# Reading an interface: a minibinder against a PEP-CTERM protein

Our target is the PEP-CTERM sorting domain-containing protein from a Phycisphaerales bacterium.

Target sequence: MRIVLAAAAAATMTSAGLAGTGPTVWSGYDYSFSKSAFGSEQDQITDNVAITRGNVAGIFNAVSETSYSSNFSPAGTVWAFGHAADWASLTFDDWQTTVGSNPPSSVGQDMVMWLQTDGIVLDVRFTEWGPGPSNGGSFSYVRATPTPGGAAVLGLAGLGVMRRRRR

Starting minibinder: DEQREEYRELLRIMAQLFEEQGEQQGDQQFQQVLQQYKGSNPDYADIKNADDFVAFLNKQGVFKDEDFKISDYMPGSFFKNW

In silico complex, binder last:
Amino acid sequence: MRIVLAAAAAATMTSAGLAGTGPTVWSGYDYSFSKSAFGSEQDQITDNVAITRGNVAGIFNAVSETSYSSNFSPAGTVWAFGHAADWASLTFDDWQTTVGSNPPSSVGQDMVMWLQTDGIVLDVRFTEWGPGPSNGGSFSYVRATPTPGGAAVLGLAGLGVMRRRRR
Amino acid sequence: DEQREEYRELLRIMAQLFEEQGEQQGDQQFQQVLQQYKGSNPDYADIKNADDFVAFLNKQGVFKDEDFKISDYMPGSFFKNW
């Protein structure tokens, strides 16, 4: 029996944004975040999502949670391997299923986090993961930040259309 | 000593519960196990869950102790992969 079914079920994520647009794709400069062993550092990404970790378990959303959720993902997030710009072709699932219940295996891998309430997708790449109680829940990642100028993604799409229509 | 052996036993129980039942249900059962020890050890009074217990052990210096090797007392794969 294959476990692929759980990943396929997550493909029903809310990709239909406002008026037929997809989520906002963040493409700003990388931001590095680290949660120290036995520490309480949080990465406040939006008003709705702050990523952190306890001392032994997975990551969770500190805005609305105090520990790793029974939903196997930080509240309000779904994840995939790949790049945020490719969101429409990716299959999103809860974080634990995406990493195969093995977070250390995701270190160095390009991932995408979809912030469901905010309608944002962003690149995330874990750079460190401390397994087990003696490592106190340490982890690190780099992630995208908001696109500079706010209209750059829409402008690029518009420029591409104009180029194709040149005589 | 006897206290370090109790710490090892509780870590072993925690690891087994997490492996067998997943993190949420395993932690809920670990909280019930902790209740059995709170009457005899007042230092556990404010420990609510696995995260608190592990933080407590860190404050006791358990993970800096070369004679306390978590891998020797942790069956299964949960804490190798998490």
């Amino acid at each position: 029996m294959r476990i692929v079914l759980a990943a396929a079920a997550a493909a029903t994520m809310t990709s239909a944004g406002l008026a037929g647009t997809g989520p906002t794709v963040w493409s700003g400069y990388d931001y590095s975040f680290s949660k120290s062993a036995f520490g309480s550092e949080q990465d406040q990404i939006t008003d709705n999502v702050a990523i952190t970790r306890g001392n032994v378990a997975g990551i969770f959303n500190a805005v609305s949670e105090t520990s790793y959720s029974s939903n196997f993902s930080p509240a309000g997030t779904v994840w995939a391997f790949g790049h945020a710009a490719d969101w429409a072709s990716l299959t999103f699932d809860d974080w634990q299923t995406t990493v195969g219940s093995n977070p250390p295996s995701s270190v160095g891998q390009d991932m995408v986090m979809w912030l469901q309430t905010d309608g944002i997708v962003l690149d995330v790449r874990f750079t460190e993961w401390g397994p087990g109680p003696s490592n106190g829940g340490s982890f690190s990642y780099v992630r995208a930040t908001p696109t500079p100028g706010g209209a750059a993604v829409l402008g690029l799409a518009g420029l591409g259309v104009m180029r194709r229509r040149r005589r | 000593d006897e206290q370090r052996e109790e710490y090892r036993e509780l870590l072993r129980i925690m690891a087994q519960l997490f492996e067998e039942q997943g993190e949420q249900q395993g932690d809920q059962q670990f909280q019930q196990v902790l209740q059995q020890y709170k009457g005899s050890n007042p230092d556990y009074a404010d420990i609510k869950n696995a995260d608190d217990f592990v933080a407590f052990l860190n404050k006791q210096g358990v993970f800096k102790d070369e004679d306390f090797k978590i891998s020797d007392y942790m069956p299964g794969s949960f804490f190798k992969n998490w």

Every structure and every effect on binding we discuss is predicted by computer, not measured.

## Trial 1

We begin with three swaps in the binder's third helix: D to S at position 51, V to Y at 54 and N to W at 58. D51 hydrogen-bonds to the target's N55 and V56, V54 sits among its F38, N55, V56 and P133, and N58 leans on its F38.

The variant is predicted to bind much more weakly, and no reliable complex emerges. Perhaps two bulky rings crowd this surface. We keep the starting design.

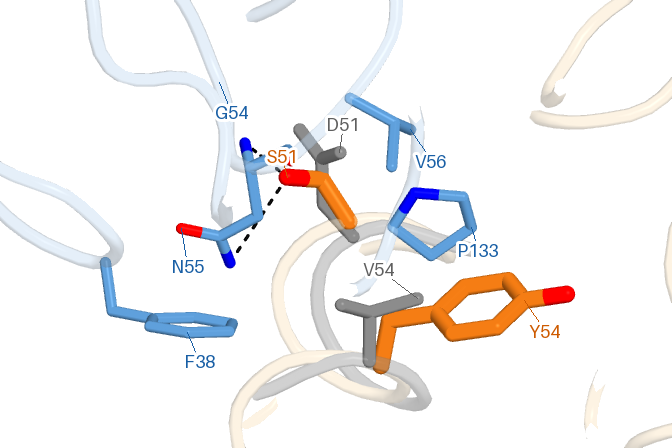
D to S at 51 and V to Y at 54, old side chains gray and new orange, with target F38, N55, V56 and P133 in blue. Dashes in these pictures mark polar contacts in a single prediction; some don't hold up in repeat predictions, and the text doesn't count them.

## Trial 2

Next come M to F at position 14, F to L at 18 and M to V at 74. In the binder's first helix, M14 grazes target P133 and F18 rests on target V56, while loop residue M74 also meets P133.

Predicted binding is much weaker. With no trustworthy structure, we can only suspect that reshaping these hydrophobic side chains spoils the fit.

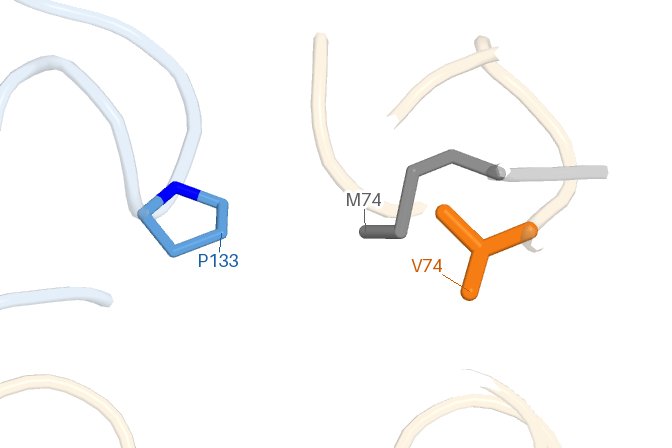
M to V at position 74, beside target P133.

## Trial 3

Now take D to L at position 51, F to Y at 63 and F to H at 78. Binder D51 bonds to the target's backbone, loop residue F63 covers target F38, P133 and S134, and binder F78 brushes target V56.

This combination is expected to bind far more weakly, and its placement is uncertain. One possible cause is that leucine's side chain cannot form hydrogen bonds.

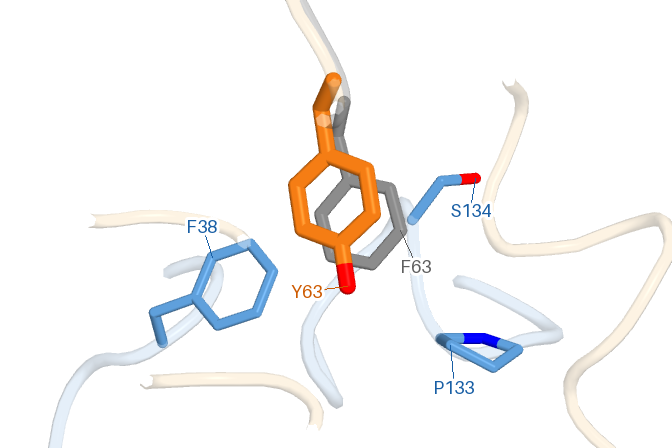
F to Y at 63, overlaid on the earlier design's pose, with target F38, P133 and S134.

## Trial 4

Here we have L to K at position 11, E to R at 23 and V to L at 54. Binder L11 and V54 both touch target P133, and E23, in the second helix, lies against target A57 and Y68.

The prediction is much weaker binding, with no dependable geometry. A charged lysine may suit the nonpolar proline ring poorly, though any of the swaps could be responsible.

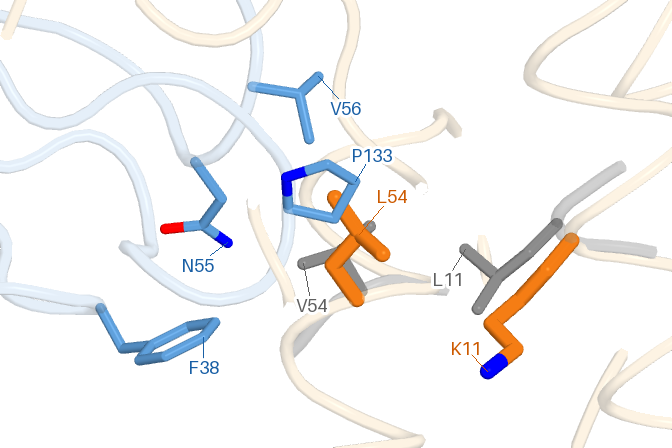
V to L at 54 and L to K at 11, placed on the earlier pose, with target F38, V56 and P133.

## Trial 5

Consider A to S at position 50, A to L at 55 and N to P at 81. The alanines, in the third helix, only skim the target, while N81 in the binder's tail touches target N102.

This design is predicted to bind more weakly. Binder L55 now reaches target F38, and P81 meets target S101 and N102. Next door, binder W82 loses its hydrogen bond and packing with S101, gaining a backbone bond to target G132. That rearrangement may cost more than the added contacts return.

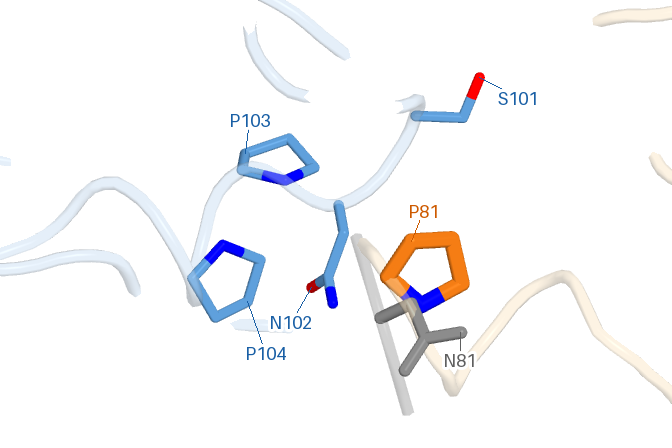
N to P at position 81, with target S101 through P104.

## Trial 6

This trial combines D to S at position 51, V to M at 54, F to Y at 63 and W to Y at 82. The first three residues face the target around F38, N55 and P133. Binder W82 nestles among target A57, G58, Y68, W95, Q96, S101 and P103.

Modelled binding weakens greatly, and no convincing arrangement appears. Tyrosine may leave part of the tryptophan's space empty, but we cannot separate that from the other swaps.

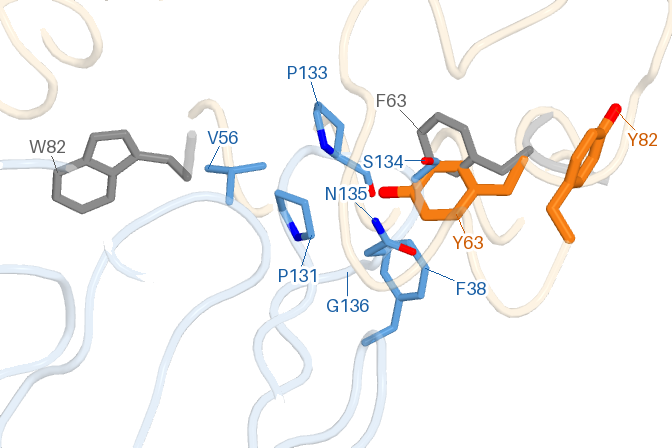
W to Y at 82 and F to Y at 63, superimposed on the earlier pose, with target F38, V56, P131 and P133.

## Trial 7

The swaps are A to I at position 50, V to L at 54, N to S at 58 and F to N at 79. Binder A50 skims target V56, and V54 and N58 share target F38. Binder F79 lies over target G132 and P133, bonding backbone to backbone with G132.

Much weaker binding is predicted. We have no reliable contacts to inspect, but replacing a ring with a small amide plausibly removes hydrophobic cover.

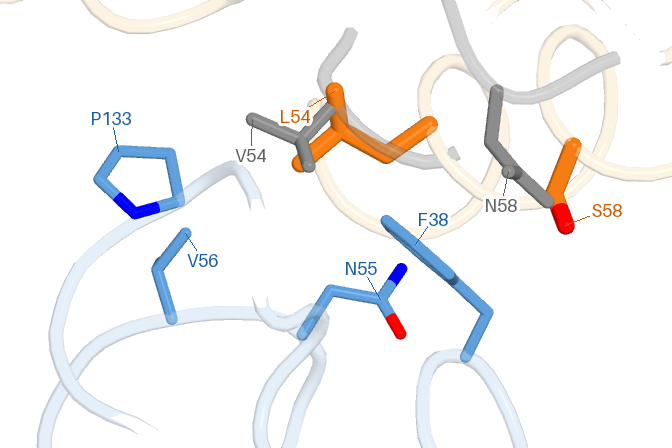
V to L at 54 and N to S at 58, near target F38, N55, V56 and P133.

## Trial 8

What about F to Y at position 18, D to E at 51, A to S at 55 and F to A at 78? Binder F18 and D51 engage target V56, which F78 just brushes. Binder A55 lightly touches target F38 and N55.

The result is predicted to bind far more weakly, without a credible docking position. Glutamate keeps aspartate's charge, yet its extra length might misplace the hydrogen bonds. Losing a ring at 78 could matter too.

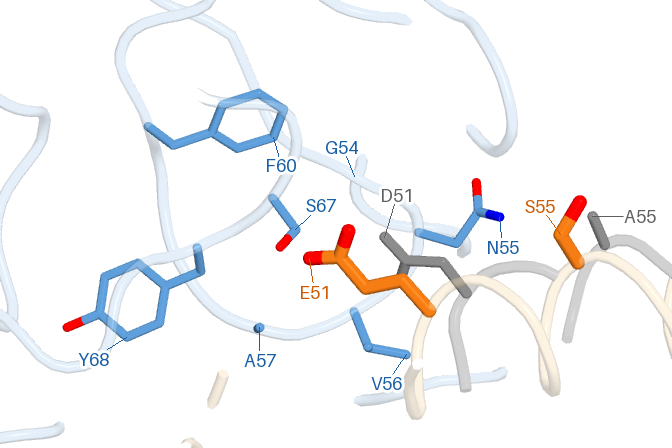
D to E at 51 and A to S at 55, with target G54 through A57 and Y68.

## Trial 9

Still working from the starting design, we have A to I at position 55, N to A at 58 and F to W at 79. Binder A55 and N58 adjoin target F38, and F79 covers target G132 and P133.

Computed binding is much weaker, and the complex is unresolved. Tryptophan may be too large here, although the helix swaps are equally suspect.

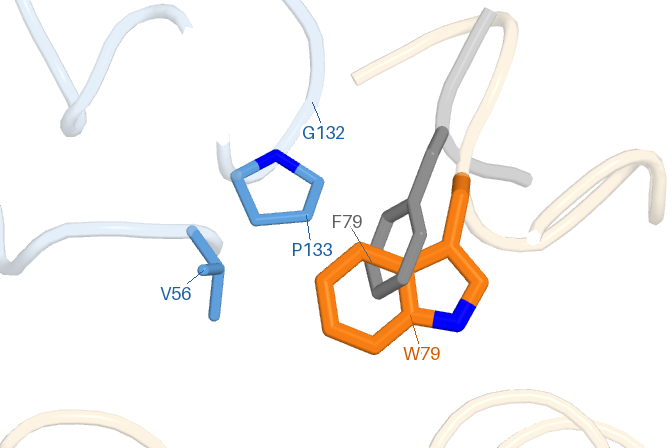
F to W at position 79, with target V56, G132 and P133.

## Trial 10

Next are E to F at position 23, A to G at 55 and F to Y at 63. Binder E23 rests on target A57 and Y68, A55 makes only glancing contact, and F63 covers target F38, P133 and S134.

This variant is predicted to bind more tightly, and becomes the best design so far. The new residues keep the same partners. Elsewhere, binder W82 gains a backbone bond to target A57, while D51, V54 and M74 lose contacts with target V56, F38 and P133, respectively.

A ring plausibly suits the alanine and tyrosine surface better than a carboxylate does, though we cannot credit it alone. Notice that Y63 also appeared in trials 3 and 6: a group's outcome says little about each member.

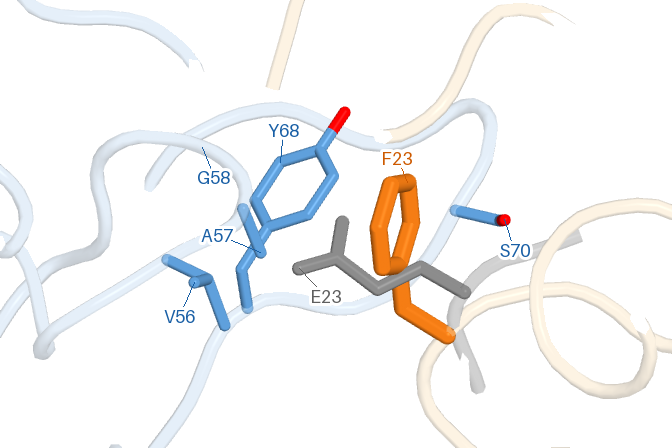
E to F at position 23, with target A57, Y68 and S70.

## Trial 11

On that new background come F to Y at position 23, Q to E at 24, D to N at 51 and Y to F at 63. Binder F23 and Y63 sit as just described, Q24 only grazes target S69, and D51 touches target G54 and hydrogen-bonds to target N55.

Tighter binding is predicted, so all four swaps carry forward. Binder E24 bonds to both the side chain and backbone of target S70. N51 keeps bonds to target N55 but leaves G54, and both rings retain their partners. Carboxylates accept hydrogen bonds well, so the grip on S70 may contribute.

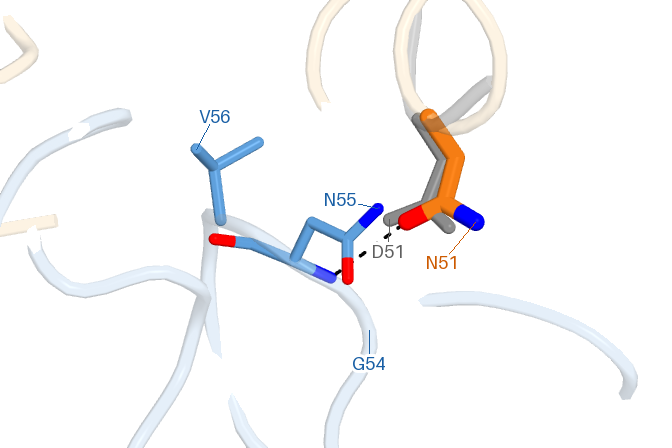
D to N at position 51, beside target G54, N55 and V56.

## Trial 12

Now we have Y to E at position 23, E to Q at 24, F to L at 63 and I to P at 70. Binder Y23 lies on target A57 and Y68, E24 holds target S70, and F63 and I70 both touch target P133.

Against the best design so far, predicted binding is much weaker. Binder Q24 lacks the bond to the S70 side chain, L63 retains only target F38, and P70 merely brushes target S134. Uncovering P133 is a likely cost, perhaps compounded by losing the ring at 23.

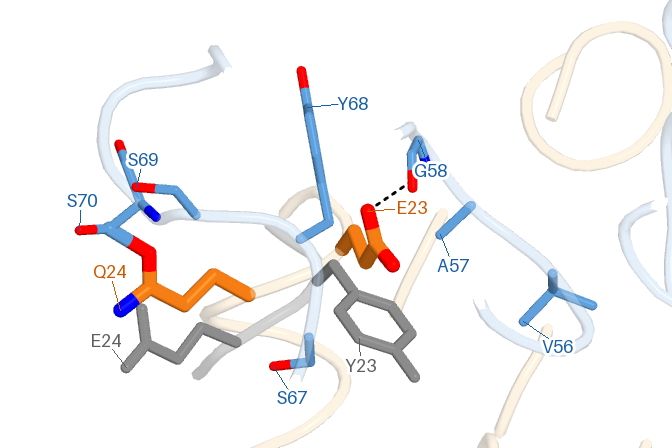
Y to E at 23 and E to Q at 24, with target A57, Y68 and S70.

## Trial 13

Take L to I at position 11, N to D at 58, F to N at 79 and N to Y at 81. Binder L11 meets target P133, N58 meets target F38, and F79 spans target V56, G132 and P133. Binder N81 hydrogen-bonds to target S101 and W129.

This set is expected to bind far more weakly. Binder D58 trades F38 for bonds to target N55, but I11 and N79 both leave P133, and the hydrogen bonds at 79 and 81 disappear. Those losses probably outweigh the gain.

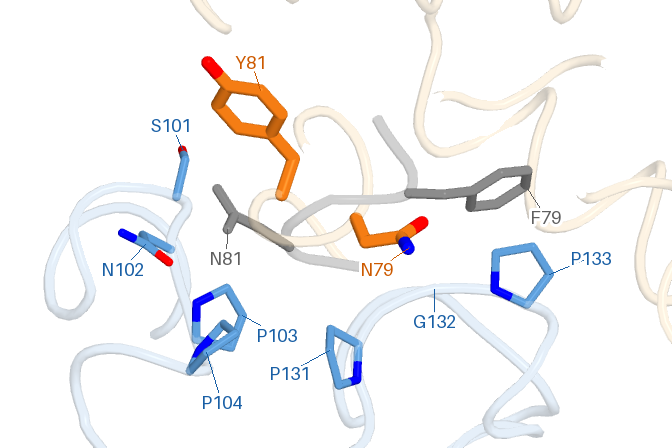
N to Y at 81 and F to N at 79, with target S101, N102, G132 and P133.

## Trial 14

Here the swaps are L to M at position 11, E to L at 24, N to E at 51 and V to A at 54. Binder L11 touches target P133, E24 bonds to target S70, N51 bonds to target N55, and V54 contacts target N55, V56 and P133.

Binding is predicted to weaken sharply. Binder L24 reaches target Y68 and F72 but forfeits the S70 hydrogen bonds. A54 keeps only P133, from which binder I70 and F79 withdraw. Alanine may be too small to support this cluster.

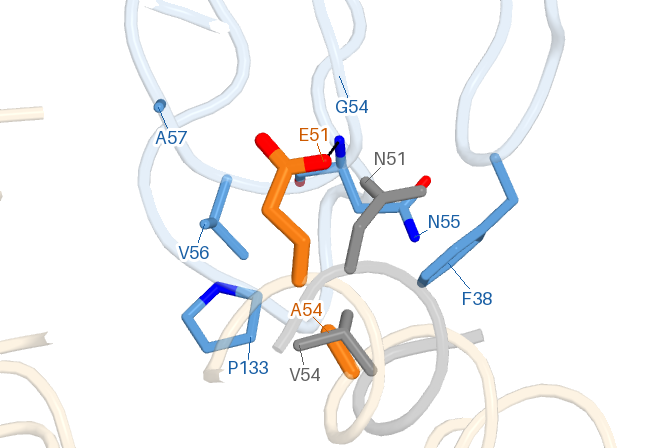
N to E at 51 and V to A at 54, with target N55, V56 and P133.

## Trial 15

Consider N to Y at position 51, K to M at 80 and N to L at 81. Binder N51 bonds to target N55, K80 skims target P131, and N81 bonds to target S101 and W129.

The variant is predicted to bind much more weakly and has no dependable placement. Removing both amides may break bonds to the target's backbone.

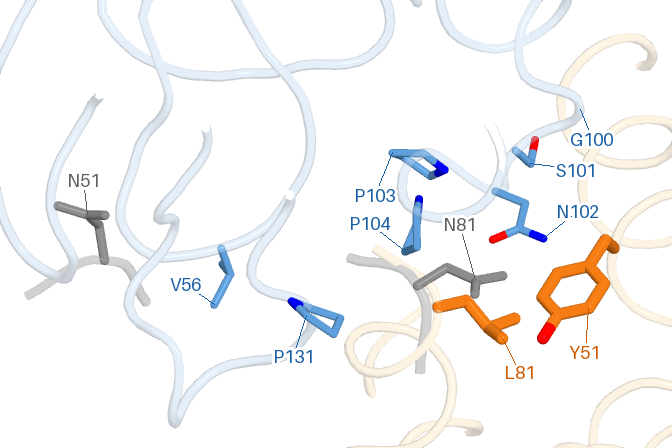
N to L at 81 and N to Y at 51, with target V56, S101, N102 and P104.

## What this target wants

The overall best comes from trial 11 and is predicted to bind much more tightly than the start. Its changed residues are Y23, E24, N51 and G55.

Final sequence: DEQREEYRELLRIMAQLFEEQGYEQGDQQFQQVLQQYKGSNPDYADIKNANDFVGFLNKQGVFKDEDFKISDYMPGSFFKNW

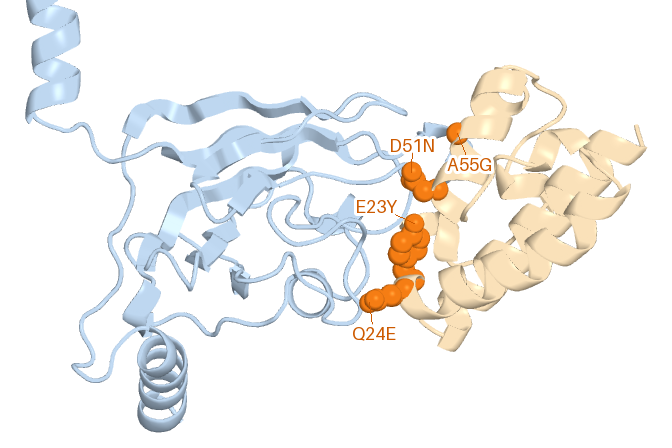
The final complex, with the target pale blue, the binder pale orange and side chains that differ from the start as orange spheres.

The predictions favor hydrophobic cover around target P133, supplied by binder L11, V54, F63, I70 and F79, with tyrosine tolerated at 63. They favor an aromatic ring at binder position 23 against target A57 and Y68, glutamate at 24 for target S70, and asparagine or aspartate at 51 for target N55. In the binder's tail, they favor N81 bonding to target S101, and the large W82 ring beside target W95 and P103.

What should we avoid? Every variant that resizes V54, replaces L11, N58, F79 or N81, or puts anything but aspartate or asparagine at 51 is predicted to bind more weakly. Since the swaps always come in groups, treat each of these preferences as an inference to test on its own.